The target is a HicB-like antitoxin of toxin-antitoxin system domain-containing protein.

Target sequence: MDIISFPVLISKEGKWFVACCPMLDIATQGRTEEEVKENMADLIEEYMQDQNTEKPDWESILSTSVTMTSIPVNIRGVYRGTKTSPSITT

Starting nanobody, numbered sequentially along the chain: QVQLVESGGGLVQAGGSLRLSCVVSGSTFSRYAMGWYRQAPGKQRELVAAILSARKTDYVDSVKGRFTISKDNAKKTVYLQMNSLKPEDTADYFCNLLGGAELGDTVWGQGTQVTVSS

Predicted starting complex, target first:
Amino acid sequence: MDIISFPVLISKEGKWFVACCPMLDIATQGRTEEEVKENMADLIEEYMQDQNTEKPDWESILSTSVTMTSIPVNIRGVYRGTKTSPSITT
Amino acid sequence: QVQLVESGGGLVQAGGSLRLSCVVSGSTFSRYAMGWYRQAPGKQRELVAAILSARKTDYVDSVKGRFTISKDNAKKTVYLQMNSLKPEDTADYFCNLLGGAELGDTVWGQGTQVTVSS
Repeated sequence: MDIISFPVLISKEGKWFVACCPMLDIATQGRTEEEVKENMADLIEEYMQDQNTEKPDWESILSTSVTMTSIPVNIRGVYRGTKTSPSITT
Repeated sequence: QVQLVESGGGLVQAGGSLRLSCVVSGSTFSRYAMGWYRQAPGKQRELVAAILSARKTDYVDSVKGRFTISKDNAKKTVYLQMNSLKPEDTADYFCNLLGGAELGDTVWGQGTQVTVSS
């Protein structure tokens, strides 16, 4: 049994939890954090099982590091509503 | 980048049916989380139906039981079967990936117009 963990970003947008997996360029949504994680897992599994799609280079995936960080930005003169653009470390 | 081409709209009498199609190209993930949106003149685009995962769909209350979203992975096509159409369903209909705004990679097609006459 081969288990690979993929970094997933989750945010809440109104009523929806939105999840994205930047390594695979996959996104979905759900009504709870648990639901959106389940939906994302289902999508990644479907992607991996699809014989008609090019799969990522596993060596490249396994050697990639993702960093989540915070970058302060001066937003004087701009209405505050911008979220931080993190990098995720795995 | 994803490219989206909607089709199947038209003029239909109330109580009628239409099937919308959305062909997705230029992406290997086009068959995953997809939604149909609609936009009436002067209103914001709203999500009406979604395929959230291989096992989960969702609908806005006003179309539940009347509209069915589905997809065909081999054809990279997403469908919206619209039954028991009402004049309130009149709008431009668009498909797109779910969560696309979060990725900053949102591209919209031209849409397909649905007009429901009474």

All structures and binding changes here are a computer model's predictions, not measurements.

## Round 1: D58N

What happens when D58N removes a negative charge from the binder's CDR2?

It is predicted to weaken binding greatly. In the starting design, our reference, D58 forms a salt bridge with the target's R31. With asparagine, the model finds no reliable pose. The two side chains are nearly the same shape, so the lost charge is the likely cause.

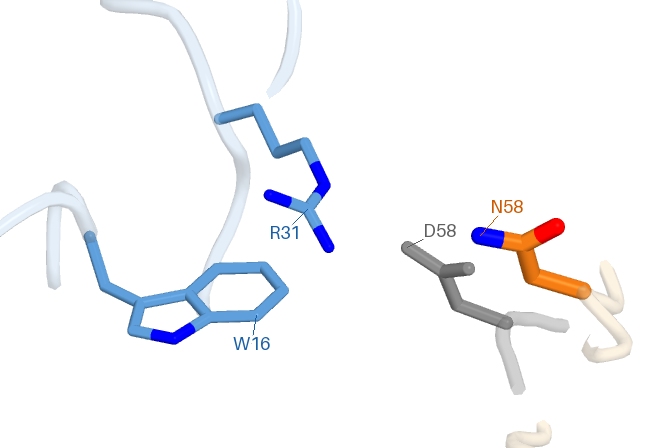
D58N beside target W16 and R31, with the old side chain in gray, the new one in orange and target residues in blue. Throughout, dashed lines are the polar contacts of just the one model drawn; some don't hold up in repeat predictions, and the text doesn't count them.

## Round 2: T28L and R31E

How does the binder respond to T28L and R31E in CDR1?

The pair is predicted to weaken binding sharply. Binder T28 rests against target T53, and binder R31 pairs with target D50, but the variant cannot be placed with confidence. Glutamate could be repelled by that aspartate, though the bulkier L28 may share the blame.

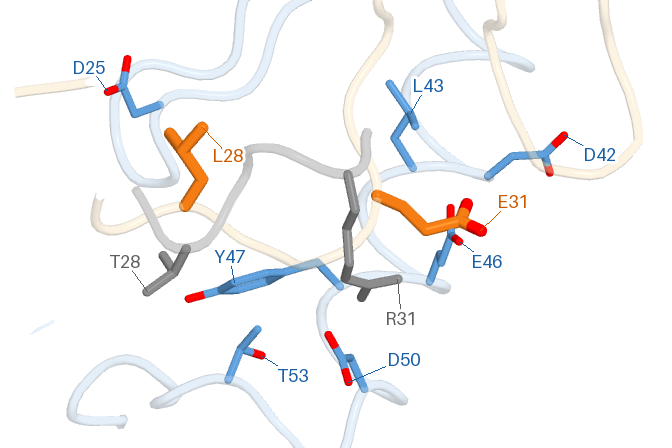
R31E and T28L, overlaid on the earlier pose, with target residues including Y47, D50 and T53.

## Round 3: Y32L

What does Y32L, replacing a CDR1 ring with a smaller branched group, do?

Predicted binding stays about the same. Binder Y32 lies against target L43, E46 and Y47, whereas leucine only grazes L43. Elsewhere, binder L103 gains contact with target I26, and binder N73 loses its hydrogen bond to target E46. Either these effects offset each other or the ring contributes little. The reference stays.

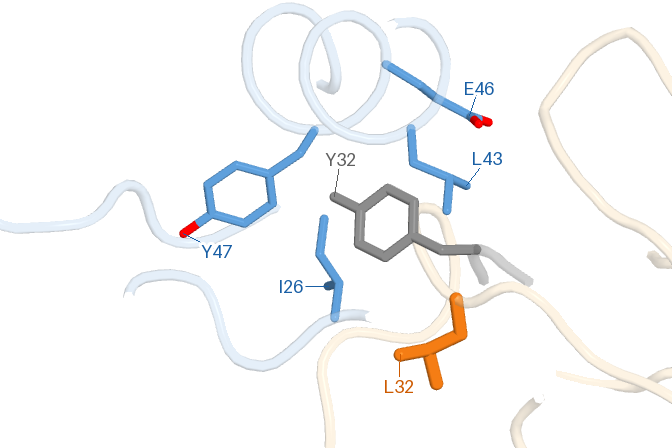
Y32L with target I26, L43, E46 and Y47.

## Round 4: T28P, K56R, L98M and L103G

What follows from T28P in CDR1, K56R in CDR2, and L98M and L103G in CDR3?

Together they are predicted to weaken binding. In the reference, binder T28 touches target T53, K56 pairs with target E35, and L98 and L103 meet target Q29 and C20, respectively. The variant has no dependable pose, so its contacts cannot explain the loss, and no single change can be blamed.

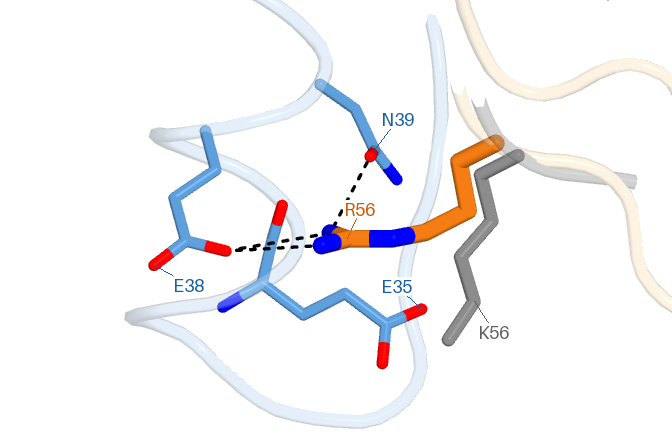
K56R with target E35, E38 and N39.

## Round 5: Y32F

How much does Y32F, which removes only a hydroxyl from CDR1, matter?

It leaves predicted binding essentially unchanged, and the reference stands. Like leucine, phenylalanine gives up the tyrosine's packing on target E46 and Y47 and just brushes L43. That packing appears dispensable.

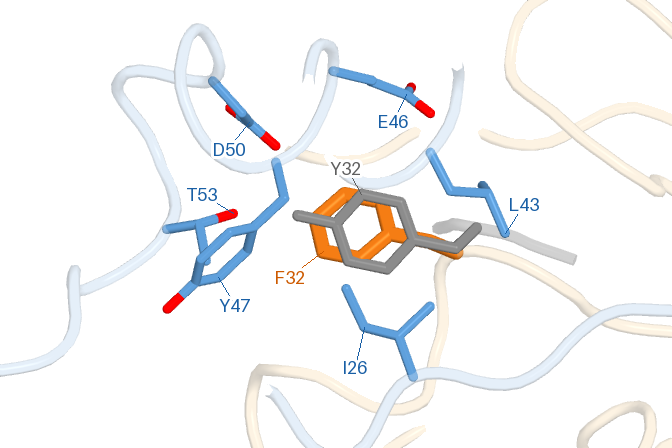
Y32F with target residues including L43, E46 and Y47.

## Round 6: F29Y, R31Y, D58Q and L98W

How does the binder fare with F29Y and R31Y in CDR1, D58Q in CDR2 and L98W in CDR3?

This set is predicted to weaken binding, and its pose is uncertain. The reference has binder F29 against target D25 and binder L98 against target Q29, and both grow larger here. The other changes remove the charges that pair with target D50 and R31. Neutralizing binder position 58 echoes round 1, but is not tested alone here.

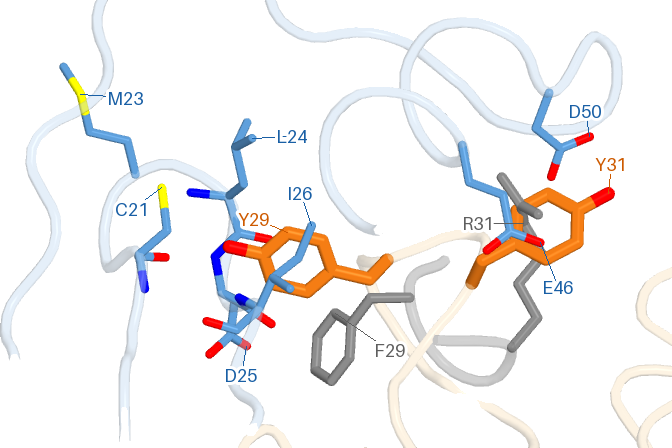
R31Y and F29Y, overlaid on the earlier pose, with target residues including L24, D25, I26 and D50.

## Round 7: R31K

What is the effect of R31K, exchanging one positive CDR1 side chain for another?

It is predicted to strengthen binding, and the variant becomes the reference. Where arginine forms a salt bridge with target D50, lysine hydrogen-bonds to the backbone of target L24 and packs against I26 and Y47. Its slimmer chain probably suits that hydrophobic surface while bringing its amine to a backbone carbonyl.

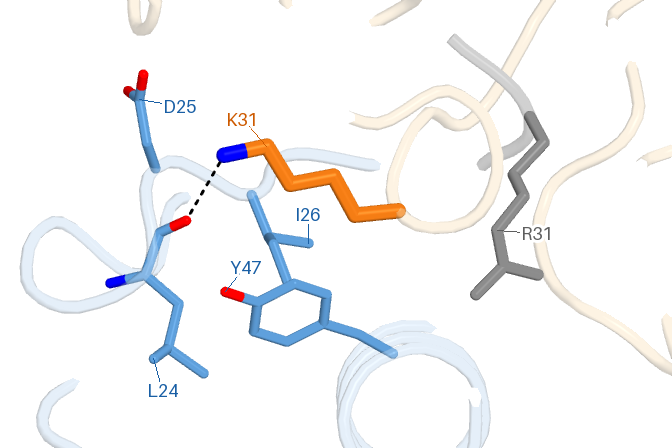
R31K, with the old binder overlaid on the new pose, beside target L24, D25, I26 and Y47.

## Round 8: Y32Q and Y59D

With K31 in place, what do Y32Q in CDR1 and Y59D in CDR2 do?

They are predicted to weaken binding. Binder position 32 trades a faint contact with target L43 for one with D25. Position 59 keeps its backbone hydrogen bond to target R31, and binder K56 gains packing on target E35. These contacts do not account for the loss.

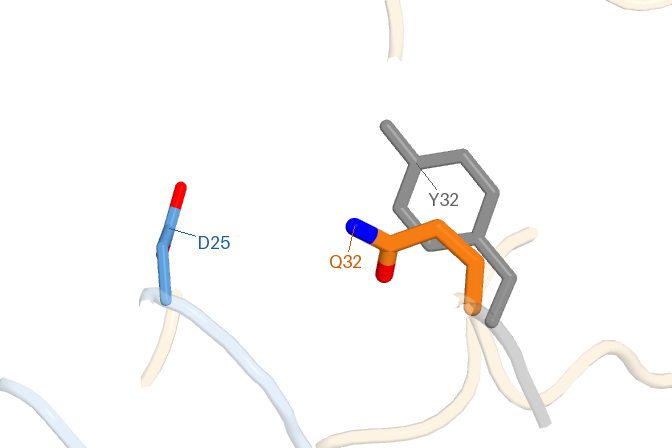
Y32Q beside target D25.

## Round 9: R55G and D58E

Where do R55G and D58E, both in CDR2, leave the design?

They are predicted to weaken binding substantially. In the reference, binder R55 forms salt bridges with target D42 and E45, while D58 lies against target W16 and pairs with target R31. The variant yields no trustworthy pose. Glycine removes a positive side chain from an acidic helix face, a plausible cost, but the longer E58 may also contribute.

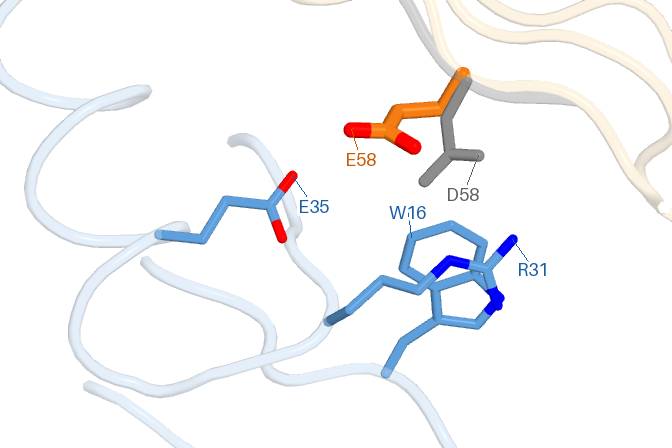
D58E, overlaid on the earlier pose, with target W16, R31 and E35.

## Round 10: D58E and E102G

What if D58E is paired with E102G in CDR3?

The combination is predicted to weaken binding. Binder E58 keeps the aspartate's contacts with target W16 and R31, and remains near the like-charged E35. G102 removes an acid from beside target E13 but makes no lasting contact, and binder K31 gains packing on target D25. The contacts offer no clear explanation.

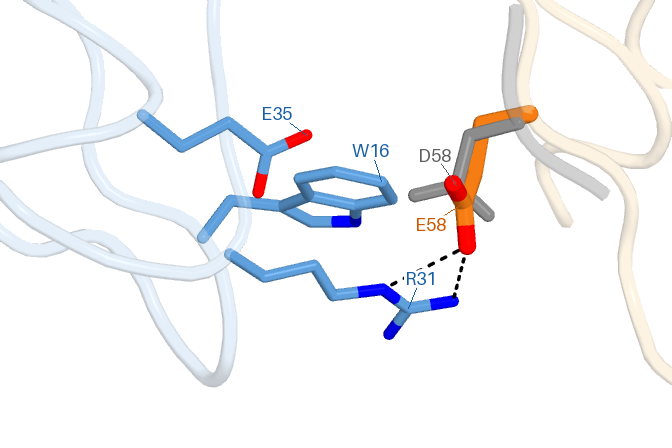
D58E with target W16, R31 and E35.

## Round 11: G99R, A101L, E102G and L103G

What comes of rewriting CDR3 with G99R, A101L, E102G and L103G?

The new loop is predicted to strengthen binding, and all four changes enter the reference. Binder G99 only skims the target's strands, whereas R99 forms a salt bridge with target D25 and packs on A27. A101 has no stable contact, but L101 lies against target E13 and hydrogen-bonds to it through the backbone. G102 removes the like charge near E13, while G103 gives up packing on target D25 and A27.

Better charge matching is a reasonable explanation, though credit belongs to the set. Both new glycines also appear in earlier variants that fare worse.

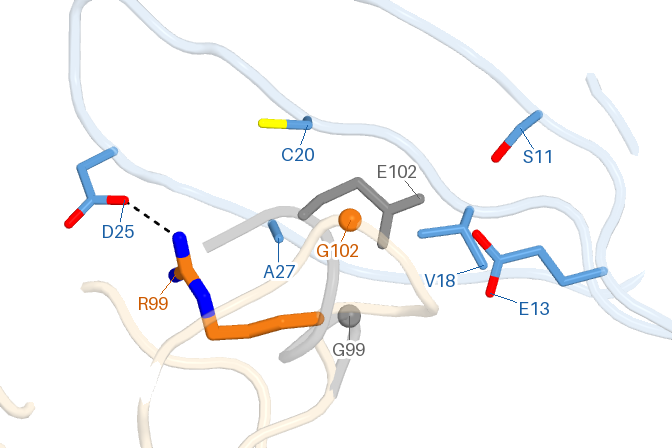
G99R and E102G with target residues including E13, D25 and A27.

## Round 12: F29V and K56R

How do F29V in CDR1 and K56R in CDR2 affect this reference?

They are predicted to strengthen binding, and both are carried forward. By now binder F29 has no persistent contact, and valine just reaches target E46. K56 packs on target N39, whereas R56 spans E38, N39 and D42 and forms salt bridges with both acids. Binder K31 also gains a salt bridge to target D25 and a backbone hydrogen bond with A27, although binder S53 and A54 lose some packing.

Arginine's broad charged tip seems suited to this helix, but K56R is not isolated, and it does not rescue round 4.

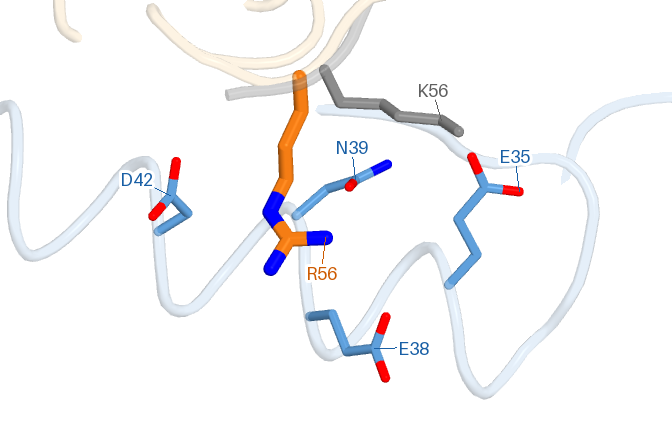
K56R with target E35, E38, N39 and D42.

## Round 13: K31M and A33Y

What results from K31M and A33Y in CDR1?

Binding is predicted to weaken markedly. Binder K31 engages the target from L24 to A27 and at Y47, while methionine holds none of these contacts. Y33 gains packing and a hydrogen bond at target Q29, but loses the alanine's backbone pairing with A27. The pose shifts, and binder S30 lets go of target D50. The missing amine, the added bulk or both may dislodge CDR1.

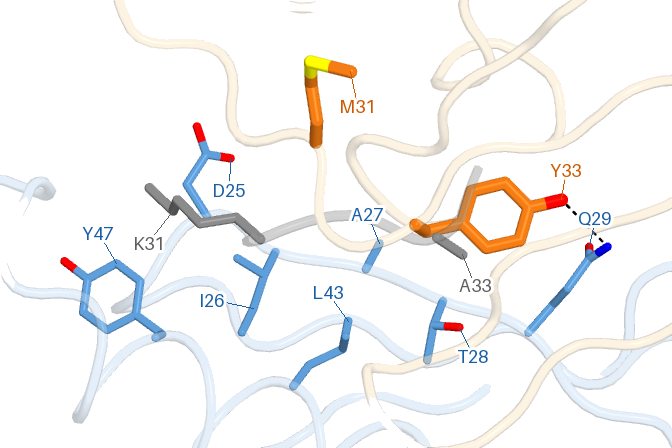
A33Y and K31M with target residues including D25, I26, A27, T28, Q29 and Y47.

## Round 14: R55V

What does R55V, placing a short hydrophobic residue in CDR2, do alone?

It is predicted to weaken binding by a wide margin. Binder R55 packs against target D42 and forms a salt bridge with it, whereas valine hardly reaches it. Farther away, binder L101 loses its packing on target V18, A19 and C20. In keeping with round 9, the arginine probably helps hold the whole binder in position.

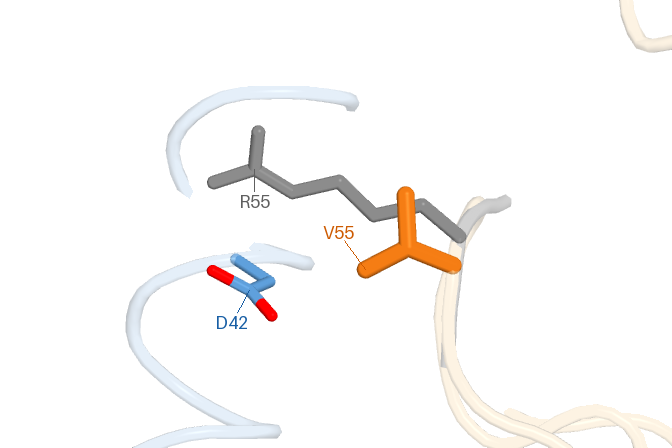
R55V beside target D42.

## Round 15: V29G and A54K

How does the design take V29G in CDR1 and A54K in CDR2?

The two are predicted to weaken binding. Binder A54 has a backbone hydrogen bond with target E46, while K54 packs on D42 and E46 and pairs with E45. G29 swaps a slight contact with target E46 for one with T53. Meanwhile, binder K31 loses its salt bridge to target D25 and its backbone bond with A27. Loosening CDR1 may cost more than the new salt bridge earns.

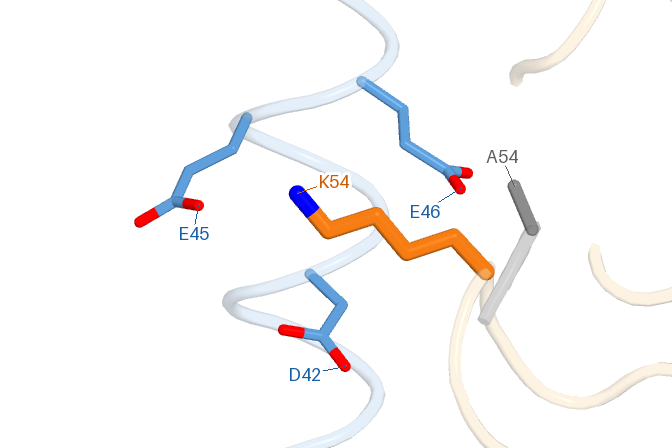
A54K with target D42, E45 and E46.

## Round 16: S30D and Y32F

What do S30D and Y32F do together in CDR1?

They are predicted to strengthen binding, giving a new reference. Binder S30 hydrogen-bonds to target D50, whereas D30 packs against Y47, D50 and T53 and hydrogen-bonds to T53. F32 stays against target D25 but loses the tyrosine's hydrogen bonds there. Binder L98 gains contact with target A27, while K31 and R56 lose their salt bridges to target D25 and D42, respectively.

The wider packing may outweigh these losses and the like charge beside D50. Y32F is neutral in round 5, but its surroundings differ here, so S30D cannot take sole credit.

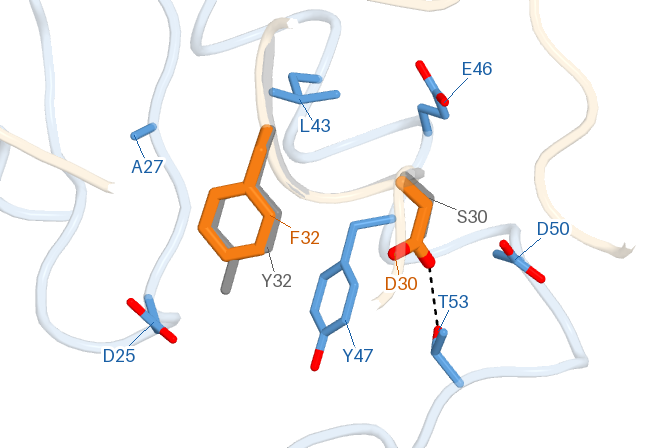
S30D and Y32F with target residues including D25, Y47, D50 and T53.

## What this target wants

The best design overall is that of round 16, with a confidently modelled interface and much stronger predicted binding than the start. It carries F29V, S30D, R31K, Y32F, K56R, G99R, A101L, E102G and L103G.

Final sequence: QVQLVESGGGLVQAGGSLRLSCVVSGSTVDKFAMGWYRQAPGKQRELVAAILSARRTDYVDSVKGRFTISKDNAKKTVYLQMNSLKPEDTADYFCNLLRGLGGGDTVWGQGTQVTVSS

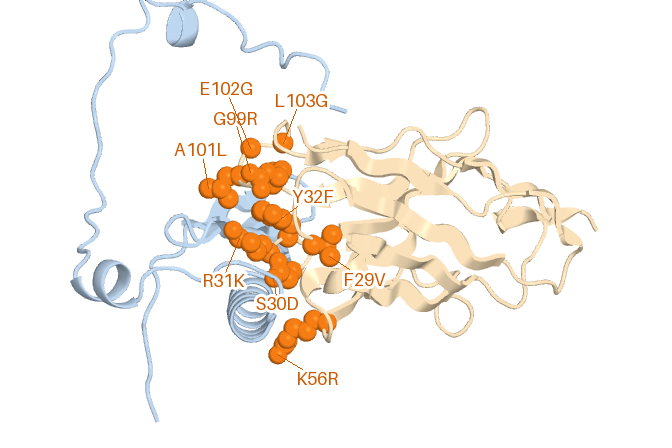
The final complex, with the target in pale blue, the binder in pale orange and side chains that differ from the start as orange spheres.

The predictions favor a binder that meets the target's acidic helix with arginines at 55 and 56, reaching target D42 and E38, supported by framework K71 at target E46. They favor aspartate at binder position 58, against target W16 and R31. In CDR1 they favor lysine at 31, lying along target L24 to I26 and Y47, and a small residue at 33, whose backbone pairs with target A27. Position 32 tolerates several hydrophobic side chains.

With evidence only from combined changes, they also favor D30 near target T53, R99 opposite target D25, hydrophobic L101 on target L9 and V18 to C20, and no acid beside target E13.

The clearest things to avoid are neutralizing binder D58 and replacing R55 with a short, uncharged residue. Added bulk at 33, a residue without positive charge at 31 and glutamate at 58 are also suspect. An extra salt bridge is no guarantee: the predictions favor new contacts that leave CDR1 seated against the target's backbone.